# Reading the serine face of an acyl carrier protein

The most distinctive residue on this face is a serine at the start of a helix, just after a Gly-Gly-His turn. The target is an acyl carrier protein from Actinomycetes, and in this family that serine typically carries the phosphopantetheine arm that holds the growing acyl chain. Every structure and every outcome described here was computed; none was measured in a laboratory.

Target: MSERVPTSTRDEVRQRILDWLGEELGDPHITGADNFLELGGHSMMAIELKTRIAREYGLSIGLADLFQRSISVAVARAEDGKATV

Starting binder: PPSPEAREELKRDQRALIDLLPRLAPIPPDLVAAARRLVDEGREDEAGGLLYEMTERVREAEAARQ

The two are predicted to dock like this:
């Protein structure tokens, strides 16, 4: 009964994040290769993003990964549940 | 008002950012201490404002390195 988060779900999460950031930042050209801080993201947006994705998909995106890596890498590195610090 | 559980989660995430951001760029210790105090006092909106300031310093430092 345990279920791993499949790759297709991570693809959905990535697109969900890109859509949300595109709307919030007014930038329709955001891709998974972009970094959250370089796009103009700020700390409370990062917390909201982490909270939404955990609630909607059960993935725990690391705040450090959001600040230091591309969006695609941050999603790929996210863990099932809220196990990361 | 938000649930006690939601407030504790927000405090934990804000504390995590307060610990993370100084590792990424030089941030005045007084600013870090002020942000931590605001979180501890339950003043999350004001802590968010200082976290915004800290994040701007990281963005500036990253731009200067490139």

The serine is Ser43 of the target. Around it lay the target's loop residues Gly40, Gly41 and His42, a greasy patch made by Ile47, Leu63, Ala64 and Phe67, and the positive charge of Lys50. The starting binder, a 66-residue minibinder, laid helix 1 along the greasy patch through its Leu10, Leu17, Leu20 and Leu21, with its Asp13 paired to Lys50. Its helix 3 faced the loop, with Tyr52 against His42 and Arg59 hydrogen-bonded to the loop backbone. Each trial below was compared with the running best, and its replacements were carried forward only if it ranked higher.

## The serine, the loop and the lysine

Trial 1 made one replacement, Tyr52Asp, on helix 3 of the binder. It ranked far higher than the start and became the running best. Tyr52 had only packed against the target's His42. Asp52 kept that contact and added hydrogen bonds from its side chain to Ser43 and to the backbone of Ser43 and Met44, plus one from its own backbone to Ser43. Elsewhere, the binder's Glu9 gained a salt bridge with Lys50. A likely reason is that a small, charged side chain suited this polar spot better than a bulky aromatic one.

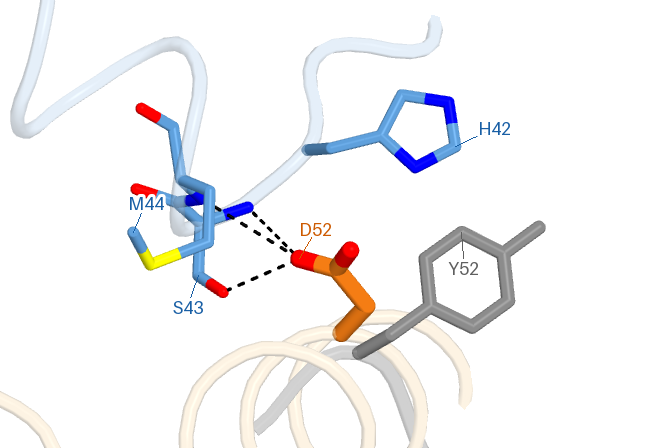
Tyr52Asp near target residues His42, Ser43 and Met44, with the old side chain in gray, the new one in orange and the target's residues in blue. In every panel, a dashed line is a polar contact in that particular model; the text goes by what most predictions agree on, which may be fewer bonds.

Trial 2 combined Asp13Val and Gln14Trp on helix 1 with Asp52Ser on helix 3. It was a far poorer predicted binder, and the running best stood. Val13 still touched Ile47 and Lys50 but could not form the salt bridge, and the one from Glu9 disappeared too. Trp14 packed on Met44 and Ile47, which Gln14 had hardly met, while Ser52 held no lasting contact with the target. Lost charge may explain part of the drop, but the three replacements cannot be separated.

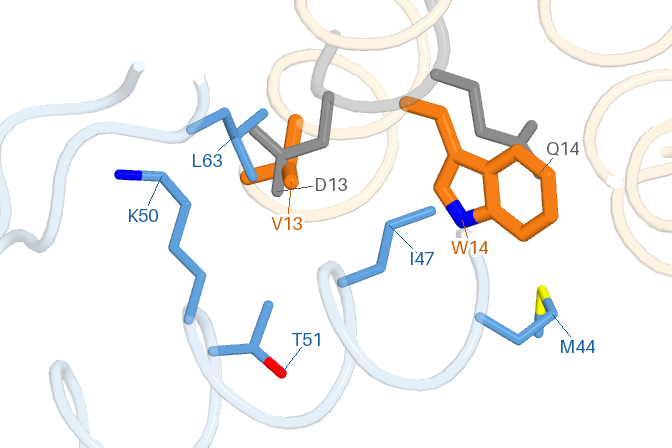
Asp13Val and Gln14Trp near target residues Met44, Ile47, Lys50, Thr51 and Leu63.

Trial 3 brought together Leu51Met, Asp52Glu and Arg59Pro, all on helix 3. The set was predicted to destabilize the complex severely, so it was dropped. The binder could no longer be placed with confidence, which leaves no new contacts to read. At stake were the hydrogen bonds of Asp52 around Ser43, the backbone bond from Leu51 to Ser43, and the bonds from Arg59 to the backbone of Leu37, Gly40 and Gly41. Proline could not replace arginine's charge or its side-chain hydrogen bonds, though the trial does not show how much that mattered.

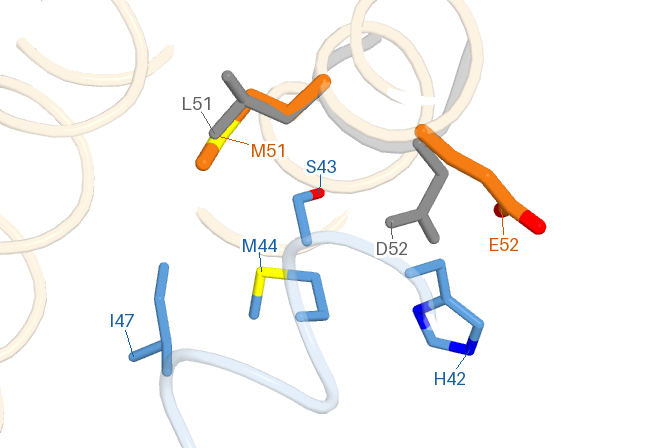
Leu51Met and Asp52Glu near target residues His42, Ser43, Met44 and Ile47.

## The helix 1 strip along the greasy patch

Trial 4 tested Leu10Gln, toward the start of helix 1. It ranked lower, and Leu10 stayed. The leucine had packed on the target's Ile47; the glutamine shifted to Met44, and the salt bridge between Glu9 and Lys50 was lost. A polar side chain was probably a poor match for a hydrophobic neighbor.

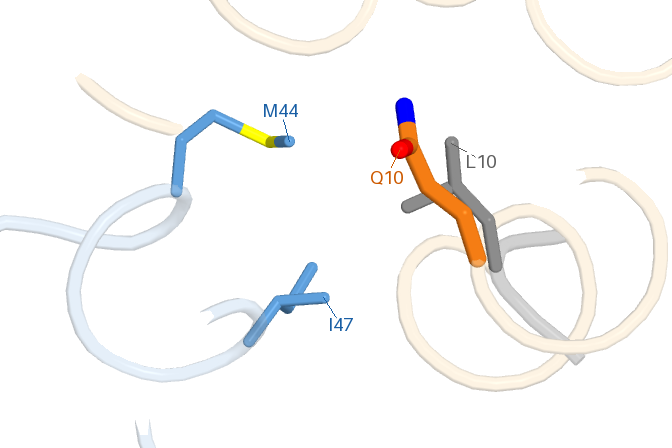
Leu10Gln near target residues Met44 and Ile47.

Trial 5 replaced a leucine in the middle of the strip, Leu20Arg. It was expected to hurt badly, and it was not kept. Leu20 had rested on the target's Ala64, but with arginine there the model gave no reliable placement of the binder. The likely problem was a positive charge facing a nonpolar surface.

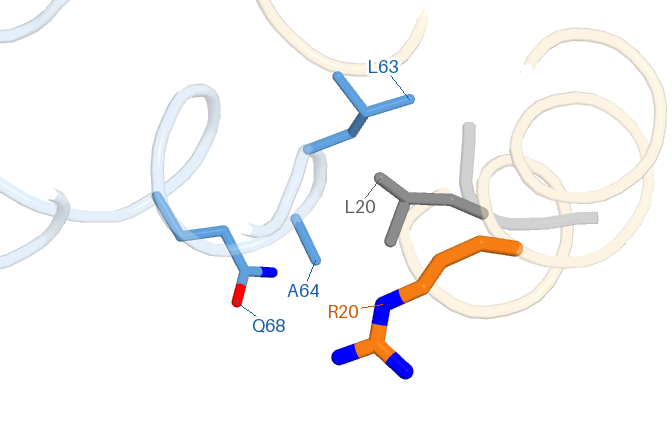
Leu20Arg near target residues Leu63, Ala64 and Gln68.

Trial 6 changed three helix 1 leucines at once: Leu10Ala, Leu20Met and Leu24Lys. The result was predicted to bind far worse, leaving the running best unchanged. Before, these leucines had touched Ile47, Ala64 and Gln68 in turn; afterward, the binding arrangement was too uncertain to interpret. The set removed hydrophobic bulk at position 10 and introduced a charge at position 24, but the trial cannot say which replacement did the damage.

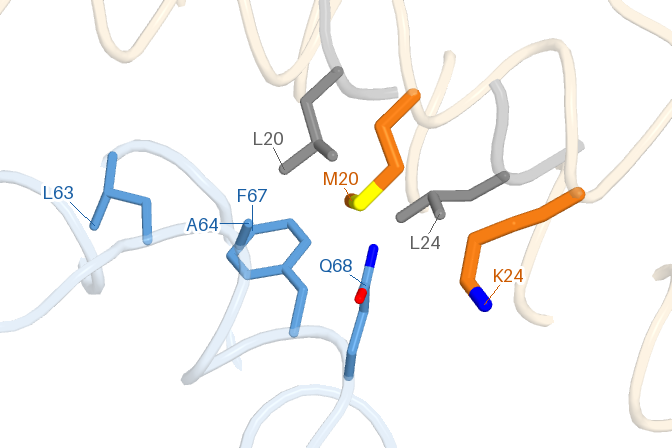
Leu20Met and Leu24Lys near target residues Leu63, Ala64, Phe67 and Gln68.

Trial 7 made the conservative replacement Asp13Glu. It was a poorer predicted binder, and Asp13 was retained. Glu13 still packed on Ile47 and Lys50, but it lost contact with Leu63 and its salt bridge with Lys50, and Glu9 lost its salt bridge as well. Since the negative charge was unchanged, the extra length of glutamate is the likelier culprit.

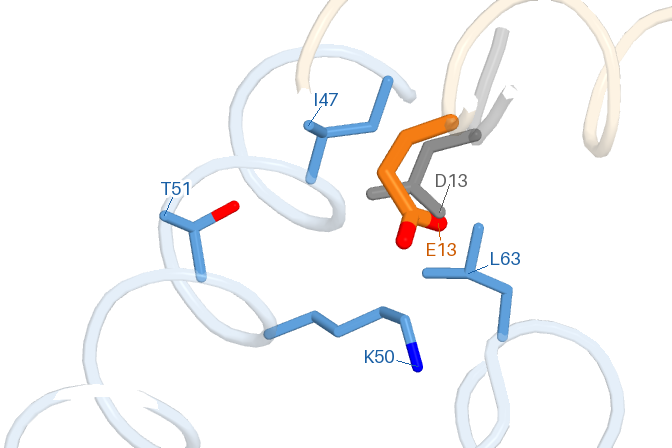
Asp13Glu near target residues Ile47, Lys50, Thr51 and Leu63.

## Between the glycine loop and Lys50

Trial 8 joined Gly48Asp, Asp52Glu and Arg59Lys on helix 3. It ranked far lower and was set aside. Asp48 gained packing on Met44, but Glu52 was left with only marginal contact with His42 and Ser43 and none of Asp52's hydrogen bonds. Lys59 kept its bonds to the backbone of Gly40 and Gly41 but lost the one to Leu37. The longer acid at position 52 may have fitted poorly, though the effects remain entangled.

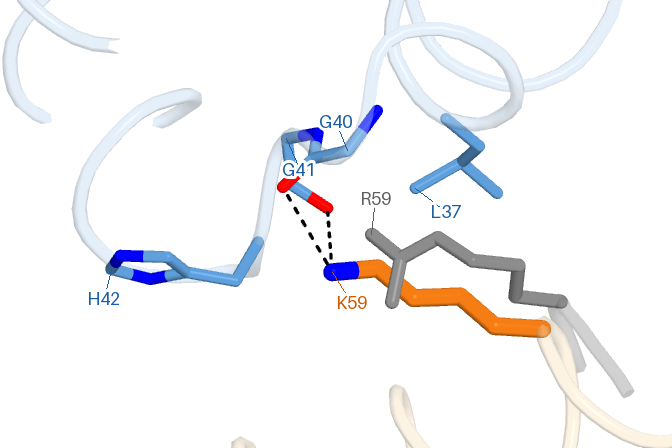
Arg59Lys near target residues Leu37, Gly40, Gly41 and His42.

Trial 9 combined Asp13Glu, Leu20Arg and Thr55Ile. This trio was predicted to destabilize the complex strongly, and none of it was carried forward. No trustworthy arrangement emerged to replace the contacts of Asp13 with Lys50, Leu20 with Ala64, and Thr55 with Phe67. Leu20Arg had ranked far lower by itself, so the trial says little about Thr55Ile.

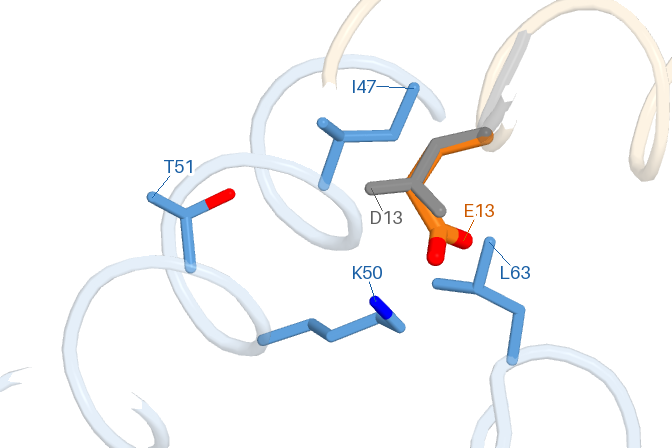
Asp13Glu, laid onto the earlier design's pose, near target residues Ile47, Lys50, Thr51 and Leu63.

Trial 10 tested Asp13Gln alone. It was predicted to bind far worse, and the aspartate remained. The binder settled in a different pose, in which Gln13 packed on Leu37, His42 and Phe67 and hydrogen-bonded with Ser43. Those contacts did not make up for the change. Glutamine is uncharged, so it could not restore the salt bridge with Lys50, which may be why the original arrangement was lost.

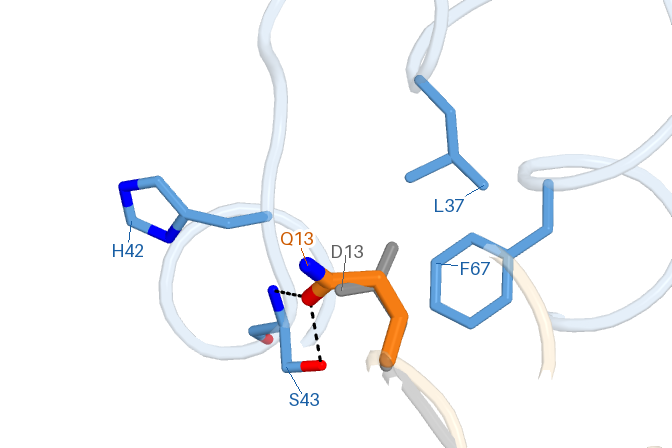
Asp13Gln, with the old binder laid onto the new pose, near target residues Leu37, His42, Ser43 and Phe67.

Trial 11 placed Leu24Met near the end of helix 1. It was a better predicted binder and became the running best. Leu24 had packed only on the target's Gln68; Met24 reached Phe67 as well, and Leu20 also gained contact with Phe67. Methionine's longer hydrophobic side chain plausibly covered more of this nonpolar area.

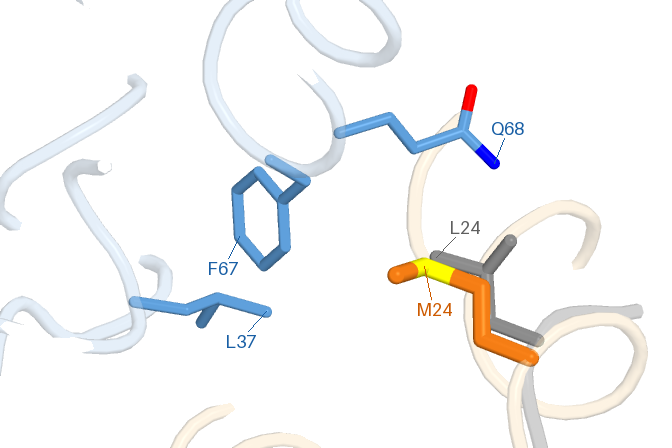
Leu24Met near target residues Leu37, Phe67 and Gln68.

Trial 12 turned to the loop with Arg59Phe. It was expected to hurt severely, and Arg59 stayed. The arginine's side chain had bonded to the backbone of Leu37, Gly40 and Gly41, and with phenylalanine the binder's position became unreliable. An aromatic ring offers neither the charge nor the hydrogen bonds of arginine, the probable source of the trouble.

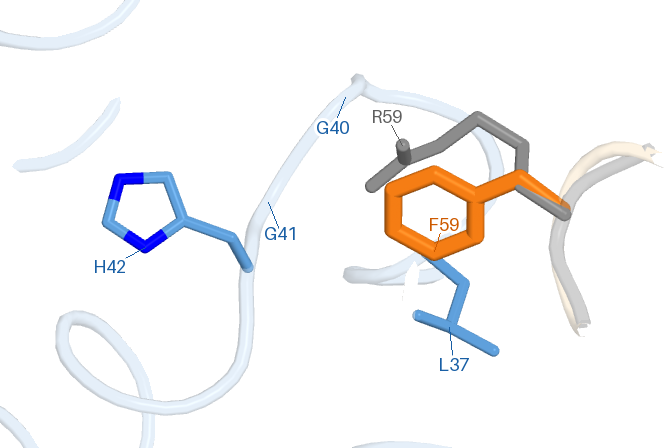
Arg59Phe, laid onto the earlier design's pose, near target residues Leu37, Gly40, Gly41 and His42.

## Both helices around the serine

Trial 13 made the replacement Leu10Met. It ranked about level with the running best, so Leu10 was kept. Met10 held the contact with Ile47 and added one with Met44, with no clear predicted benefit. Exchanging one hydrophobic side chain for another probably preserved what this position needed.

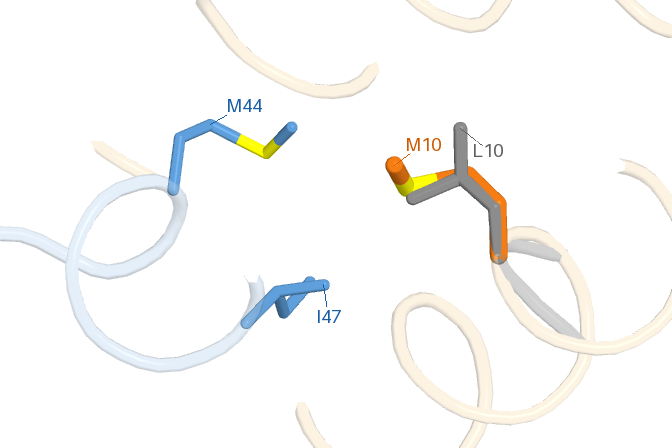
Leu10Met near target residues Met44 and Ile47.

Trial 14 tried Asp52His beside the serine. The complex was predicted to be strongly destabilized, and the replacement was rejected. His52 only grazed His42 and Ser43, and the hydrogen bonds of Asp52 to Ser43 and Met44 were gone. A larger side chain without aspartate's negative charge was likely a poor substitute.

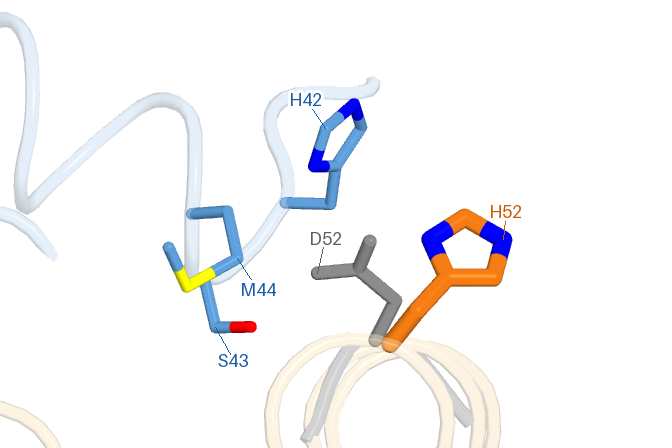
Asp52His near target residues His42, Ser43 and Met44.

Trial 15 reversed a charge with Arg59Glu. It ranked far lower, and the arginine was retained. In place of the arginine's bonds to the loop backbone, the model offered no dependable pose. Glutamate's negative charge was probably unsuited to a place where arginine had bonded to backbone and where the target's Glu38 lay nearby.

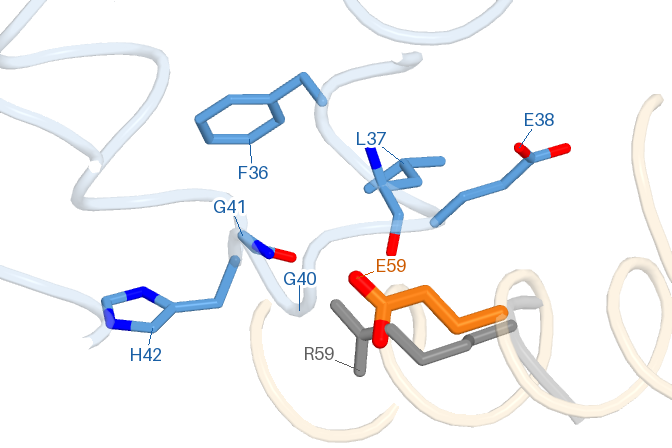
Arg59Glu near target residues Phe36, Leu37, Glu38, Gly40, Gly41 and His42.

Trial 16 tested Leu20Met by itself. It was a poorer predicted binder, and Leu20 remained. Both side chains packed on the target's Ala64 and Phe67, so the contacts do not explain the decline.

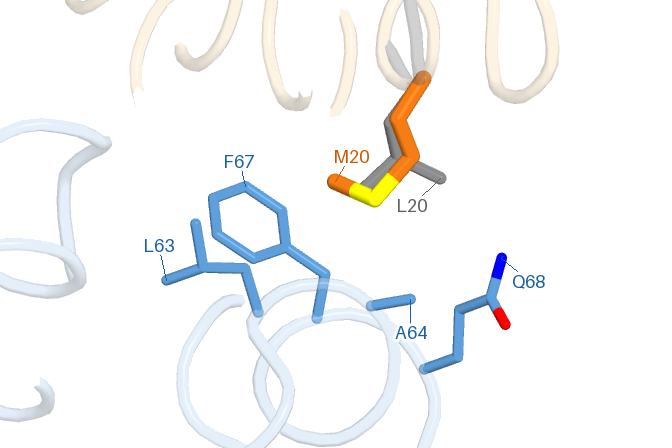
Leu20Met near target residues Leu63, Ala64, Phe67 and Gln68.

Trial 17 combined Leu17Arg and Leu20Ala on helix 1 with Leu51Tyr on helix 3. It was predicted to bind far worse, and the running best was unchanged. Leu17 had touched Ser43, Ile47, Leu63 and Phe67, more of the target than most of its neighbors did, but no confident replacement for those contacts appeared. A charge in that greasy setting is a plausible cause, though the other two replacements may have contributed.

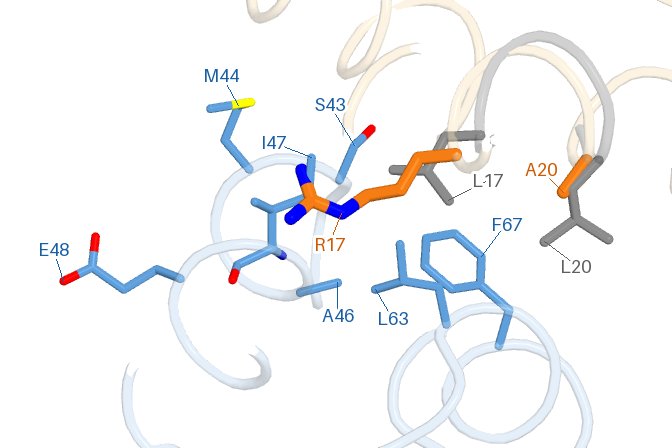
Leu17Arg and Leu20Ala, laid onto the earlier design's pose, near target residues Ser43, Met44, Ala46, Ile47, Glu48, Leu63 and Phe67.

Trial 18 joined Leu21Glu on helix 1, Pro29Glu on helix 2 and Glu62Met on helix 3. It ranked higher and became the running best. Glu21 kept the packing on Phe67 and added a hydrogen bond to Ser43, while Met62 gained contact with Leu37 and Glu38. Position 29 had no steady contact with the target before or after. The new contacts at positions 21 and 62 may have helped, but the gain belongs to the set.

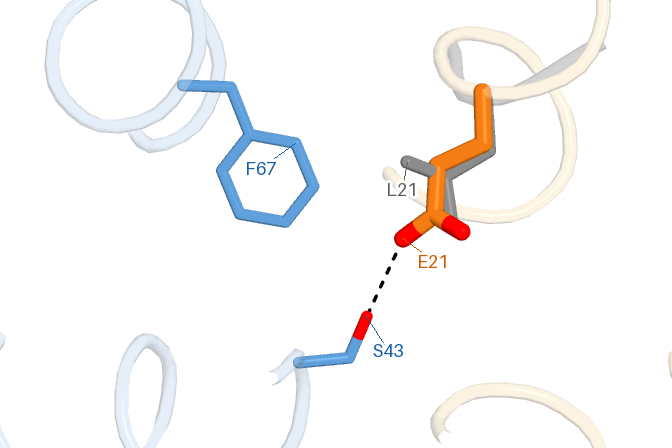
Leu21Glu near target residues Ser43 and Phe67.

## The complete interface

The design from trial 18 was the overall best, and it ranked far higher than the start. It carried Tyr52Asp, Leu24Met, Leu21Glu, Pro29Glu and Glu62Met.

Final binder: PPSPEAREELKRDQRALIDLEPRMAPIPEDLVAAARRLVDEGREDEAGGLLDEMTERVREAMAARQ

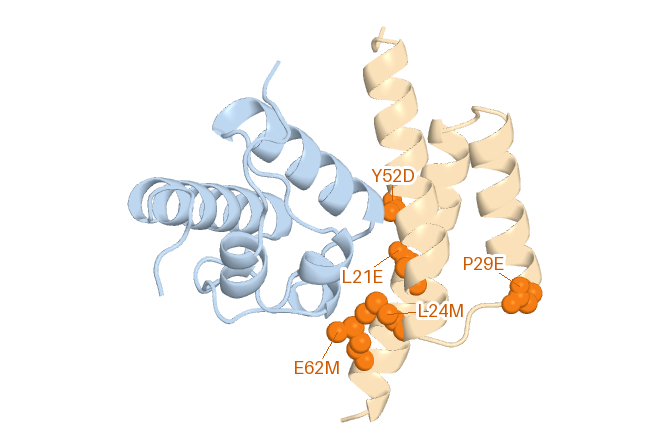
The whole final complex, with the target in pale blue, the binder in pale orange and the side chains that differ from the start as orange spheres.

## What this target wants from a binder

The predictions favor a short acid at binder position 52, where aspartate hydrogen-bonds around Ser43. Tyrosine and histidine ranked far lower there, and serine and glutamate appeared only in sets that failed. At position 59 they favor arginine, bonded to the loop backbone; phenylalanine and glutamate each ranked far lower alone, while lysine was tried only in company.

Facing Lys50, position 13 calls for aspartate: glutamate ranked lower, and uncharged glutamine much lower. Along the greasy patch, position 10 should stay hydrophobic, with leucine and methionine about equal and glutamine worse. Position 20 favors leucine over methionine and should not carry arginine, while position 24 favors methionine over leucine. Leu17 looks important from its contacts, but it was never tested alone.

Glutamate at 21 and methionine at 62 are promising, but they were tested only together, alongside Pro29Glu. Overall, the predictions favor hydrophobic side chains against the patch, well-sized charges beside Ser43, Lys50 and the glycine loop, and no positive charge pressed against Ala64.